Client: The target is HndA, a subunit of a bacterial NADP-reducing hydrogenase, or possibly one domain of it. Where does my 70-residue minibinder sit on it?

Target sequence: MRVQRLPQKLAQTGPSEQVDLNLLDPLIDKYKNKKGNMIPLLQGTQDIYGYLPRAAFEKIAHETGLQLNDMFGVATFYAQFRLKPVGKNIVKVCHGTACHVQNATKITESLEETLGVKDGETTDDMLFTLESVACLGCCSLAPVMMIGDETYGNLDGKKASRIVKDIRRSEQN

Starting binder: GVVREFIDLMRRGIDRGASLEELMDLAVDFMEENPDVPKATYHRIWQLFYQLREVYKRNGDFEAFFRANQ

In silico complex, binder last:
Amino acid sequence: MRVQRLPQKLAQTGPSEQVDLNLLDPLIDKYKNKKGNMIPLLQGTQDIYGYLPRAAFEKIAHETGLQLNDMFGVATFYAQFRLKPVGKNIVKVCHGTACHVQNATKITESLEETLGVKDGETTDDMLFTLESVACLGCCSLAPVMMIGDETYGNLDGKKASRIVKDIRRSEQN
Amino acid sequence: GVVREFIDLMRRGIDRGASLEELMDLAVDFMEENPDVPKATYHRIWQLFYQLREVYKRNGDFEAFFRANQ
């Protein structure tokens, strides 16, 4: 028996632990009685939340009998699994050649200030992850950013800031 | 071997137009029918499935995937 460093108290303390675990119920019901259910359960969990919340590990373990230590071992073995939260909205600012000429750095700086995070980080409210990417293939729209499937072009810092503020208000209500 | 059988199963699923959910179900059933595979084989099969899943999601080249894993 291998018991690892995931005690119940630590699993309950982070902002990421406030996910809606009821979304797991159909996934768990589908796979809980199948042998070799580890990967389907972990992949399905990540499909729901974008990453693997600690509370999800605990719920799955309790309902399926899988050992937390084994689940964590599998999640860390396979590179596709994310153990850290990503924001609901991943903001990708293009820093390709066309966007560079159009001041993409000012876009990123405005978003860092508006969101309160550095490039590459996730907001404390779990709504945004900020990224810089090399090219989005939208040079005619420069400066450009993408949030999910939506593309926002002809940006300046003020427009970019307003877009994420509007999303934040919409998501917090 | 067992890995080759898995790859053939996935190819047949792709050729018949299986959805990603159907491919996952086939993979789970395959692993239930092969409970005694060595741990390294277990991990290899799931790594192959993950790679196939990424090709599927990006509308990628399945023939290149299968050719690379023959």

Consultant: The structures here are computed rather than measured, so read every effect on binding as a prediction. Binder helices 2 and 3 cover a hydrophobic patch formed by target Ile39, Pro40, Phe77 and Tyr78. Around it, target Lys30, Lys34 and Asp47 offer salt bridges.

Client: Do Asp25Leu, Gln47Ile and Arg53Leu together make the binder stickier?

Consultant: No, it is predicted to be less sticky, so the start remains the current lead. Binder Asp25 in helix 2 pairs with target Lys30. In helix 3, Gln47 rests on target Tyr78 and Arg53 pairs with target Asp47. Leucines cannot form those salt bridges, a plausible cost, though the variant has no reliable pose.

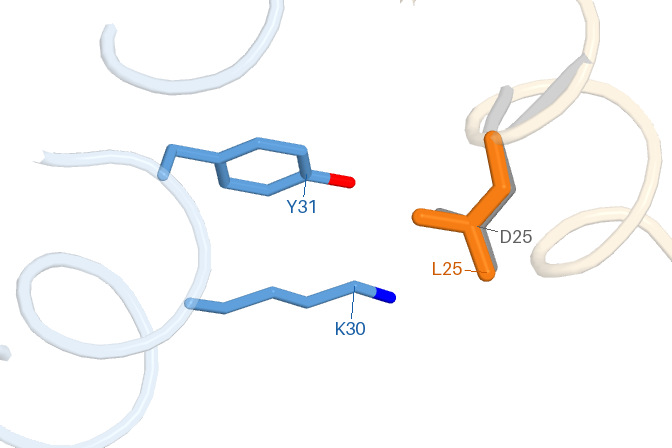
Asp25Leu overlaid on the earlier pose near target Lys30 and Tyr31, with the old side chain gray, the new one orange and target residues blue. Dashes in these pictures mark polar contacts in a single prediction; the text follows the consensus of the predictions, so the two can differ.

Client: How would you rate Tyr42Trp for affinity: positive, negative or null?

Consultant: Most likely null, by prediction, and it is not kept. Binder Tyr42 in helix 3 only grazes target Ile39 and Tyr78. The variant's placement is uncertain, so I cannot say what the larger ring touches.

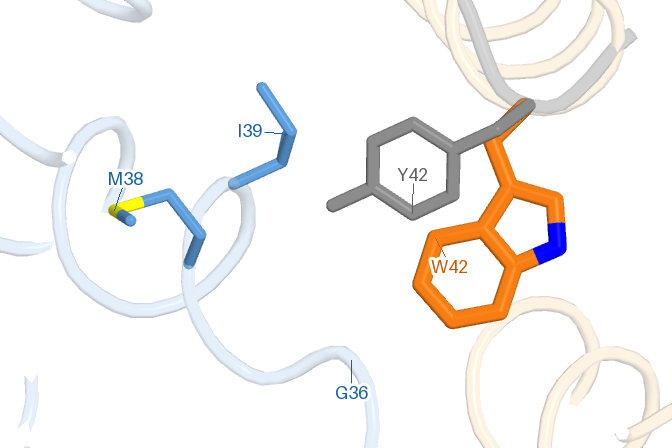
Tyr42Trp overlaid on the earlier pose near target Gly36, Met38 and Ile39.

Client: After Gln47Arg, does it bind more or less avidly?

Consultant: Apparently neither; predicted binding looks unchanged, so glutamine stays. The longer arginine reaches target Phe77 as well as Tyr78, while binder Met24 picks up target Gln43 and binder Arg58 meets target Leu136. Added contacts need not bring a benefit.

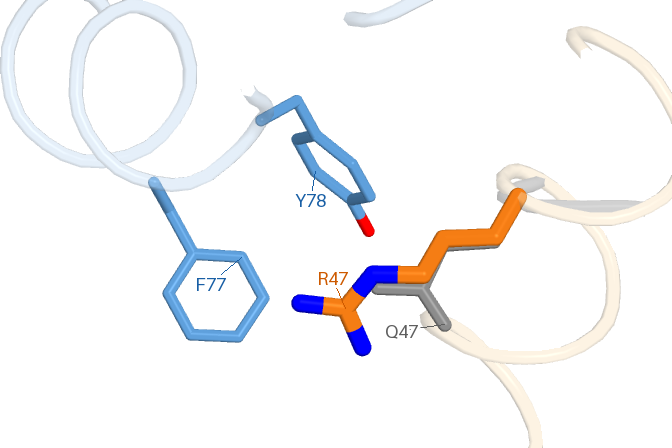
Gln47Arg near target Phe77 and Tyr78, with the old binder overlaid on the new pose.

Client: Does Glu32Asp make it stickier?

Consultant: No, it is modelled as about equally sticky and is not adopted. Binder Glu32 in helix 2 lies against target Lys35 and hydrogen-bonds to its backbone. Aspartate keeps the charge with less reach, but without a dependable pose, that bond's fate is unknown.

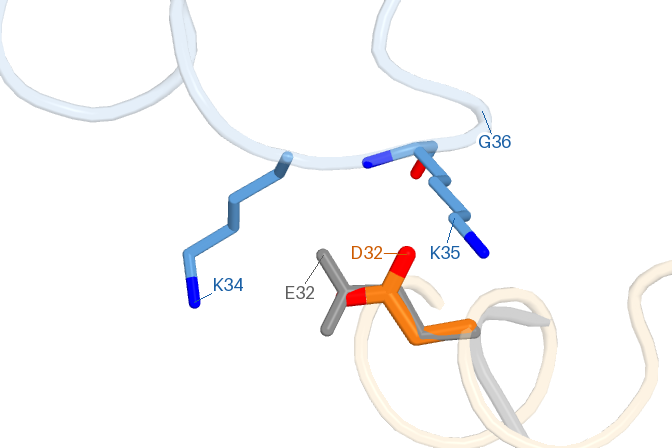
Glu32Asp overlaid on the earlier pose near target Lys34, Lys35 and Gly36.

Client: Is Lys57Leu positive, negative or null for affinity?

Consultant: Positive, the prediction says, and this becomes the current lead. Neither side chain at this helix 3 position holds a steady target contact. Elsewhere, binder Tyr50 gains packing with target Ile39 and a hydrogen bond to target Gln43, which now packs against binder Met24 instead of Arg53. The effect seems indirect, perhaps from leucine steadying the helix.

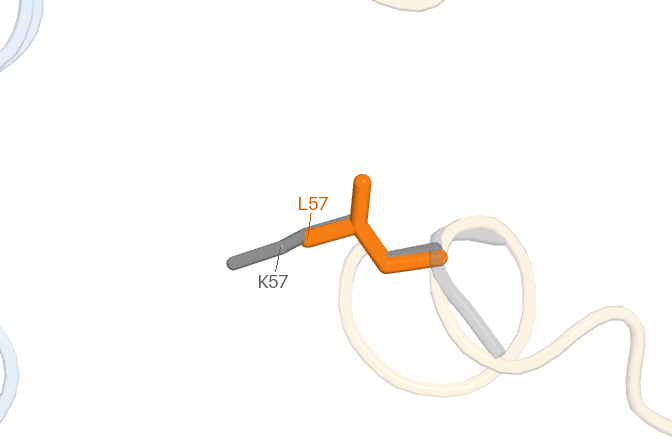
Lys57Leu, with the old binder overlaid on the new pose and no target residue close enough to draw.

Client: With Tyr50Asp, is binding more or less avid?

Consultant: Far less avid, as computed, so the current lead stands. Binder Tyr50 in helix 3 nestles among target Ile39, Gln43, Gln80 and Phe81. Aspartate removes the ring and would put a charge against partly hydrophobic surroundings, which may be why no convincing pose emerges.

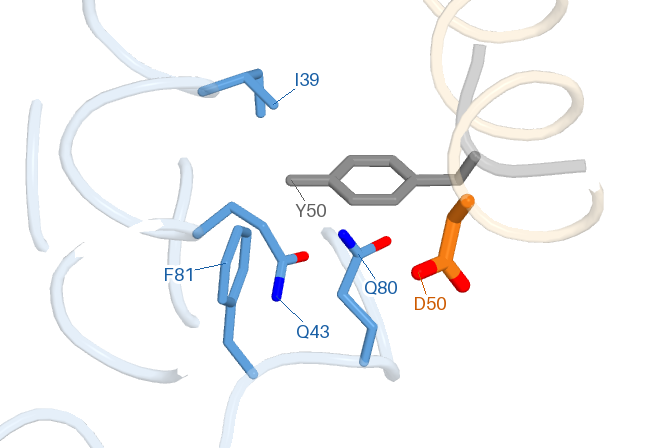
Tyr50Asp with target Ile39, Gln43, Gln80 and Phe81.

Client: Does Tyr50Phe make the binder stickier?

Consultant: Yes, it is predicted to be far stickier and becomes the current lead. Losing the hydroxyl ends the hydrogen bond to target Gln43, but the ring keeps target Ile39, Gln80 and Phe81 and adds Tyr78. Binder Arg53 regains target Gln43, and binder Glu54 pairs with target Lys92. I infer that this pocket prefers a wholly nonpolar ring, with no hydroxyl to strip of water.

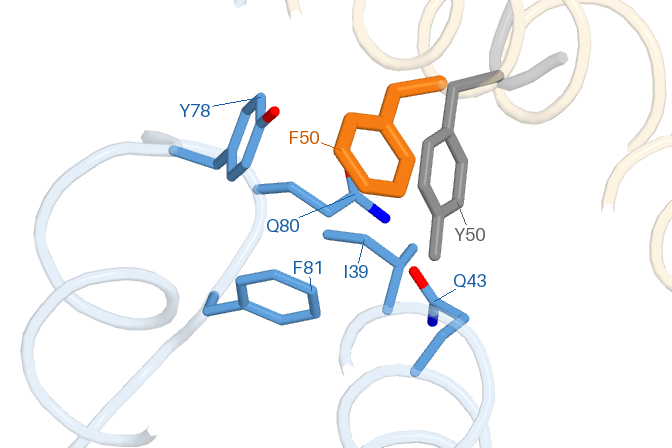
Tyr50Phe with target Ile39, Gln43, Tyr78, Gln80 and Phe81.

Client: How do you rate a step combining Val28Ala, Asp29Leu and Glu32Arg?

Consultant: Most likely negative for predicted affinity, so it is dropped. Along helix 2, alanine loosens valine's contact with target Pro40, and leucine removes the salt bridge to target Lys34. Arginine still touches target Lys35 but brings a positive charge close to Lys34. Any of these could contribute.

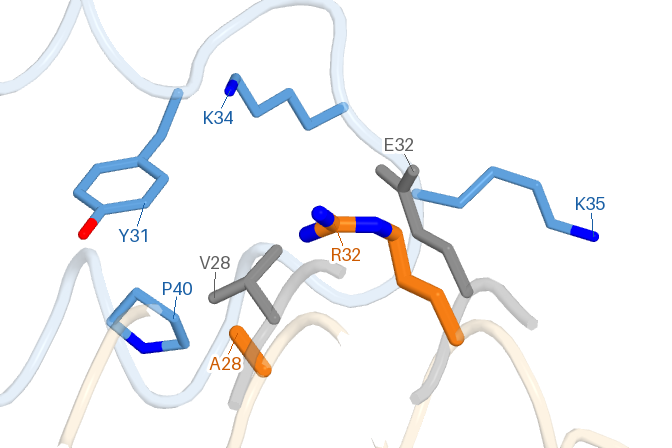
Glu32Arg and Val28Ala with target Tyr31, Lys34, Lys35 and Pro40.

Client: After Trp46Phe, does it bind more or less avidly?

Consultant: Much less avidly, the prediction suggests, so tryptophan stays in helix 3. Both rings lie against target Ile39 and Tyr78, so the contacts alone do not explain this. The larger indole may fill the space better.

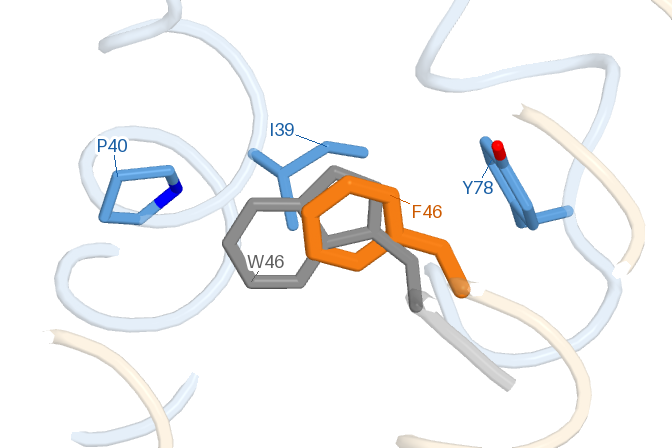
Trp46Phe with target Ile39, Pro40 and Tyr78.

Client: Do Asp29Val, Arg53Asn and Arg58Lys make it stickier?

Consultant: No, it is expected to be far less sticky, and none is kept. Binder positions 29 and 53 lose their salt bridges to target Lys34 and Asp47, and binder Glu54 parts from target Lys92. In helix 3, Lys58 lacks arginine's contact with target Met146. The lost charge pairs probably matter, but I cannot apportion the damage.

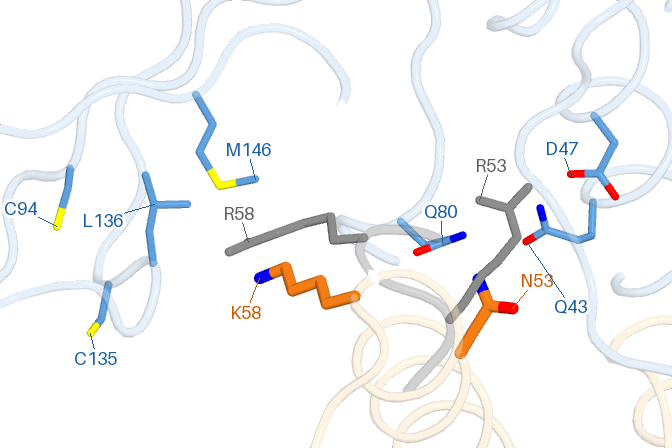
Arg58Lys and Arg53Asn with target residues including Gln43, Asp47, Gln80 and Met146.

Client: Positive, negative or null for Glu32Ala, Phe50Tyr and Arg58Thr?

Consultant: Negative for computed affinity, leaving the current lead in place. Binder Ala32 cannot make glutamate's hydrogen bond to target Lys35, while binder Thr58 still touches target Met146. Binder Tyr50 trades target Tyr78 for Gln43. Reversing the earlier Tyr50Phe gain is a likely cause, though this step does not isolate it.

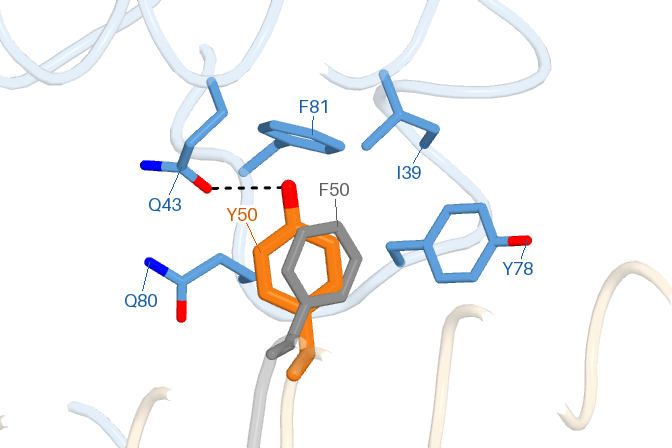
Phe50Tyr with target Ile39, Gln43, Tyr78, Gln80 and Phe81.

Client: Does Tyr42Phe make binding more or less avid?

Consultant: Apparently neither in the prediction, so tyrosine stays. It skims target Ile39 and Tyr78, and phenylalanine skims only Tyr78. At the fringe of the interface, the hydroxyl seems to matter little.

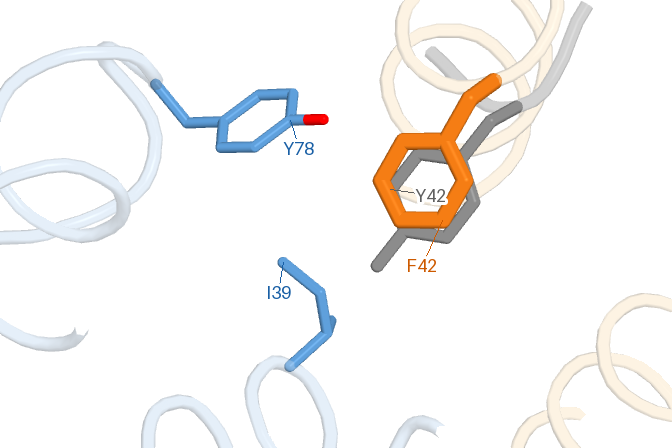
Tyr42Phe with target Ile39 and Tyr78.

Client: Is the binder stickier with Gln47Phe?

Consultant: No, about equally sticky as modelled, and the mutation is set aside. Glutamine rests against target Tyr78, whereas phenylalanine merely brushes it. Putting one aromatic ring near another does not ensure good packing.

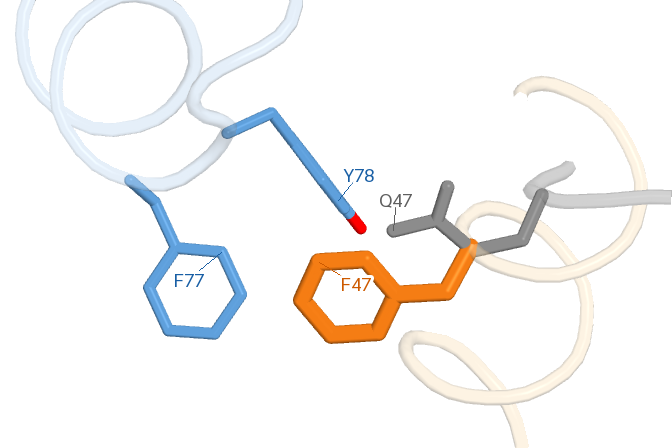
Gln47Phe with target Phe77 and Tyr78.

Client: How do Met24Arg, Asp29Glu and Pro35Asp rate together?

Consultant: Strongly negative for predicted affinity, so all are dropped. In helix 2, Met24 lies on target Pro40 and Gln43. Arginine keeps Pro40, hydrogen-bonds to target Tyr31 and pairs with target Asp47. Binder loop residue Asp35 gains a salt bridge to target Lys35, and packing grows elsewhere, but binder Glu29 loses the bridge to target Lys34. These contacts do not readily explain so large a drop; partly burying arginine's charge may be costly.

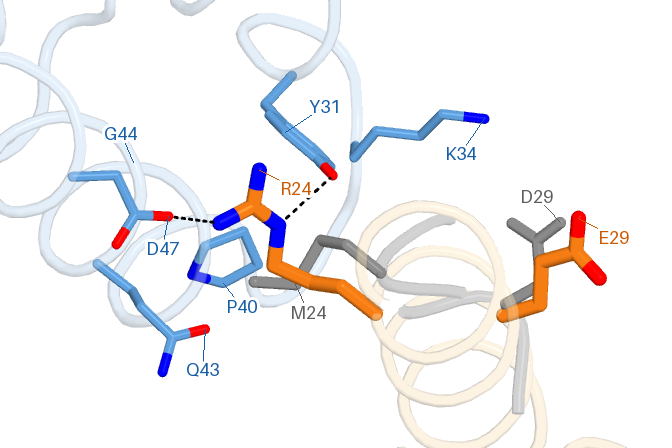
Met24Arg and Asp29Glu with target residues including Tyr31, Lys34, Pro40 and Asp47.

Client: After Glu32Met, His43Trp and Glu54Leu, does it bind more or less avidly?

Consultant: Far less avidly, by prediction, and the current lead holds. Binder His43 in helix 3 touches target Phe77 and hydrogen-bonds to target Tyr78, where tryptophan may be too bulky. The other mutations remove the carboxylates that engage target Lys35 and Lys92. With no trustworthy pose, these remain possible causes only.

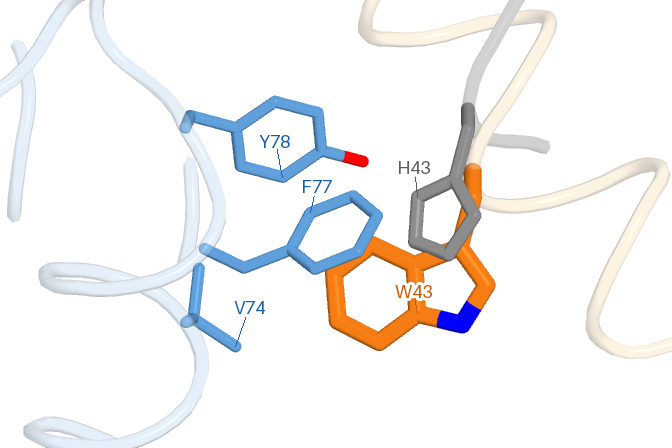
His43Trp with target Val74, Phe77 and Tyr78.

Client: Do Asn34His, Gln47Asn and Arg58Met make it stickier?

Consultant: Yes, it is predicted to be stickier, and all three enter the current lead. Where binder Arg58 meets only target Met146, methionine also reaches Cys138 and Val144, a nonpolar surface suited to its flexible, uncharged chain. Binder Asp61 gains a backbone-to-backbone hydrogen bond with target Gly137. Binder loop position 34 still has no steady contact, and Asn47 keeps target Tyr78. The contacts point toward methionine, but no variant separates the three.

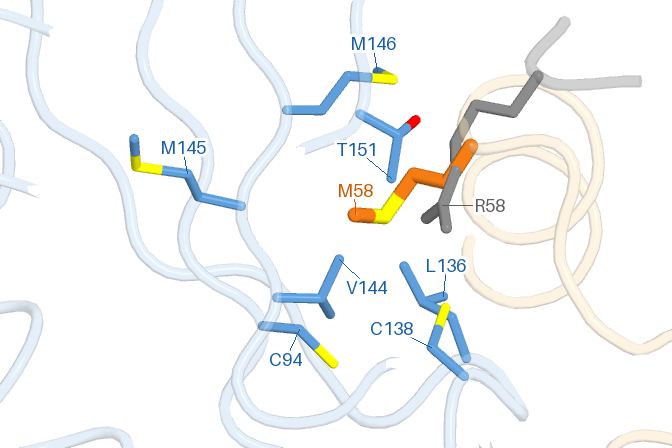
Arg58Met with target residues including Leu136, Cys138, Val144 and Met146.

Client: What is your rating for Glu32Pro, Glu54Ile and Phe65Leu?

Consultant: Most likely null for computed affinity, so none is carried forward. Binder Pro32 lets go of target Lys35, and position 54 exchanges its salt bridge with target Lys92 for packing against Val133. In helix 4, position 65 loses a glancing contact with target Leu136. Gains may offset losses, or these contacts may count for little.

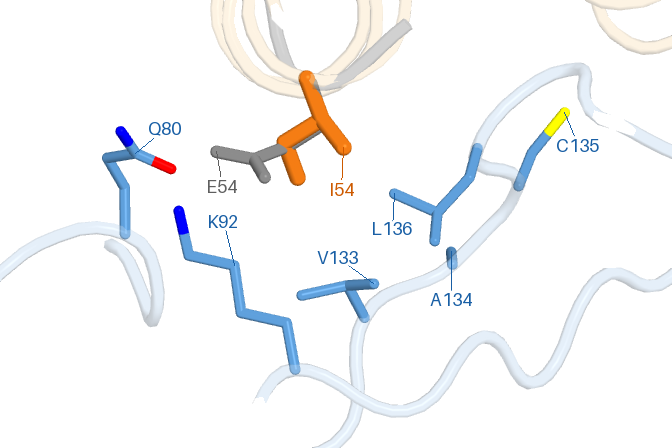
Glu54Ile with target residues including Lys92, Val133 and Leu136.

Client: With Val28Thr, does it bind more or less avidly?

Consultant: Apparently neither; modelled binding looks unchanged, and valine stays. Both side chains sit against target Pro40, probably because they share a branched shape and similar size.

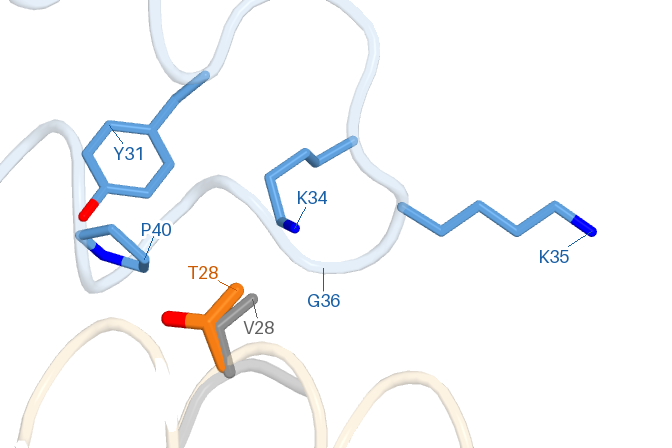
Val28Thr with target residues including Tyr31, Lys34 and Pro40.

Client: Which design comes out best overall?

Consultant: The one carrying Asn34His, Gln47Asn, Tyr50Phe, Lys57Leu and Arg58Met. It is predicted to bind far better than the start, with a confidently modelled interface.

Final binder: GVVREFIDLMRRGIDRGASLEELMDLAVDFMEEHPDVPKATYHRIWNLFFQLREVYLMNGDFEAFFRANQ

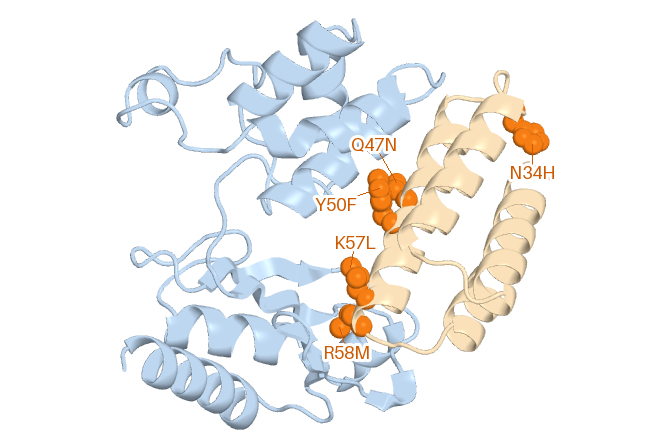
The whole final complex, with the target pale blue, the binder pale orange and side chains that differ from the start as orange spheres.

Client: So what does this target want from a binder?

Consultant: The predictions favor an aromatic core, with binder Trp46 and Phe50 against target Ile39 and Tyr78, and Phe50 also reaching Gln80 and Phe81. Single mutations support both choices, as well as binder Leu57 outside the interface. With less certainty, they favor methionine at binder position 24 against target Pro40, and at 58 against target Cys138, Val144 and Met146.

Around that core, the favored design matches charges: binder Glu21 and Asp25 face target Lys30, Arg53 faces target Asp47, and Glu54 faces target Lys92. Binder His43 hydrogen-bonds to target Tyr78, and a small branched residue suits binder position 28. Binder positions 42 and 47 tolerate the alternatives tried, and Glu32 and Glu54 appear replaceable in at least one combination.

The predictions argue against aspartate or tyrosine at binder position 50 and against shrinking Trp46 to phenylalanine. They also disfavor combinations that strip several salt bridges, or that include arginine at binder position 24 or 32.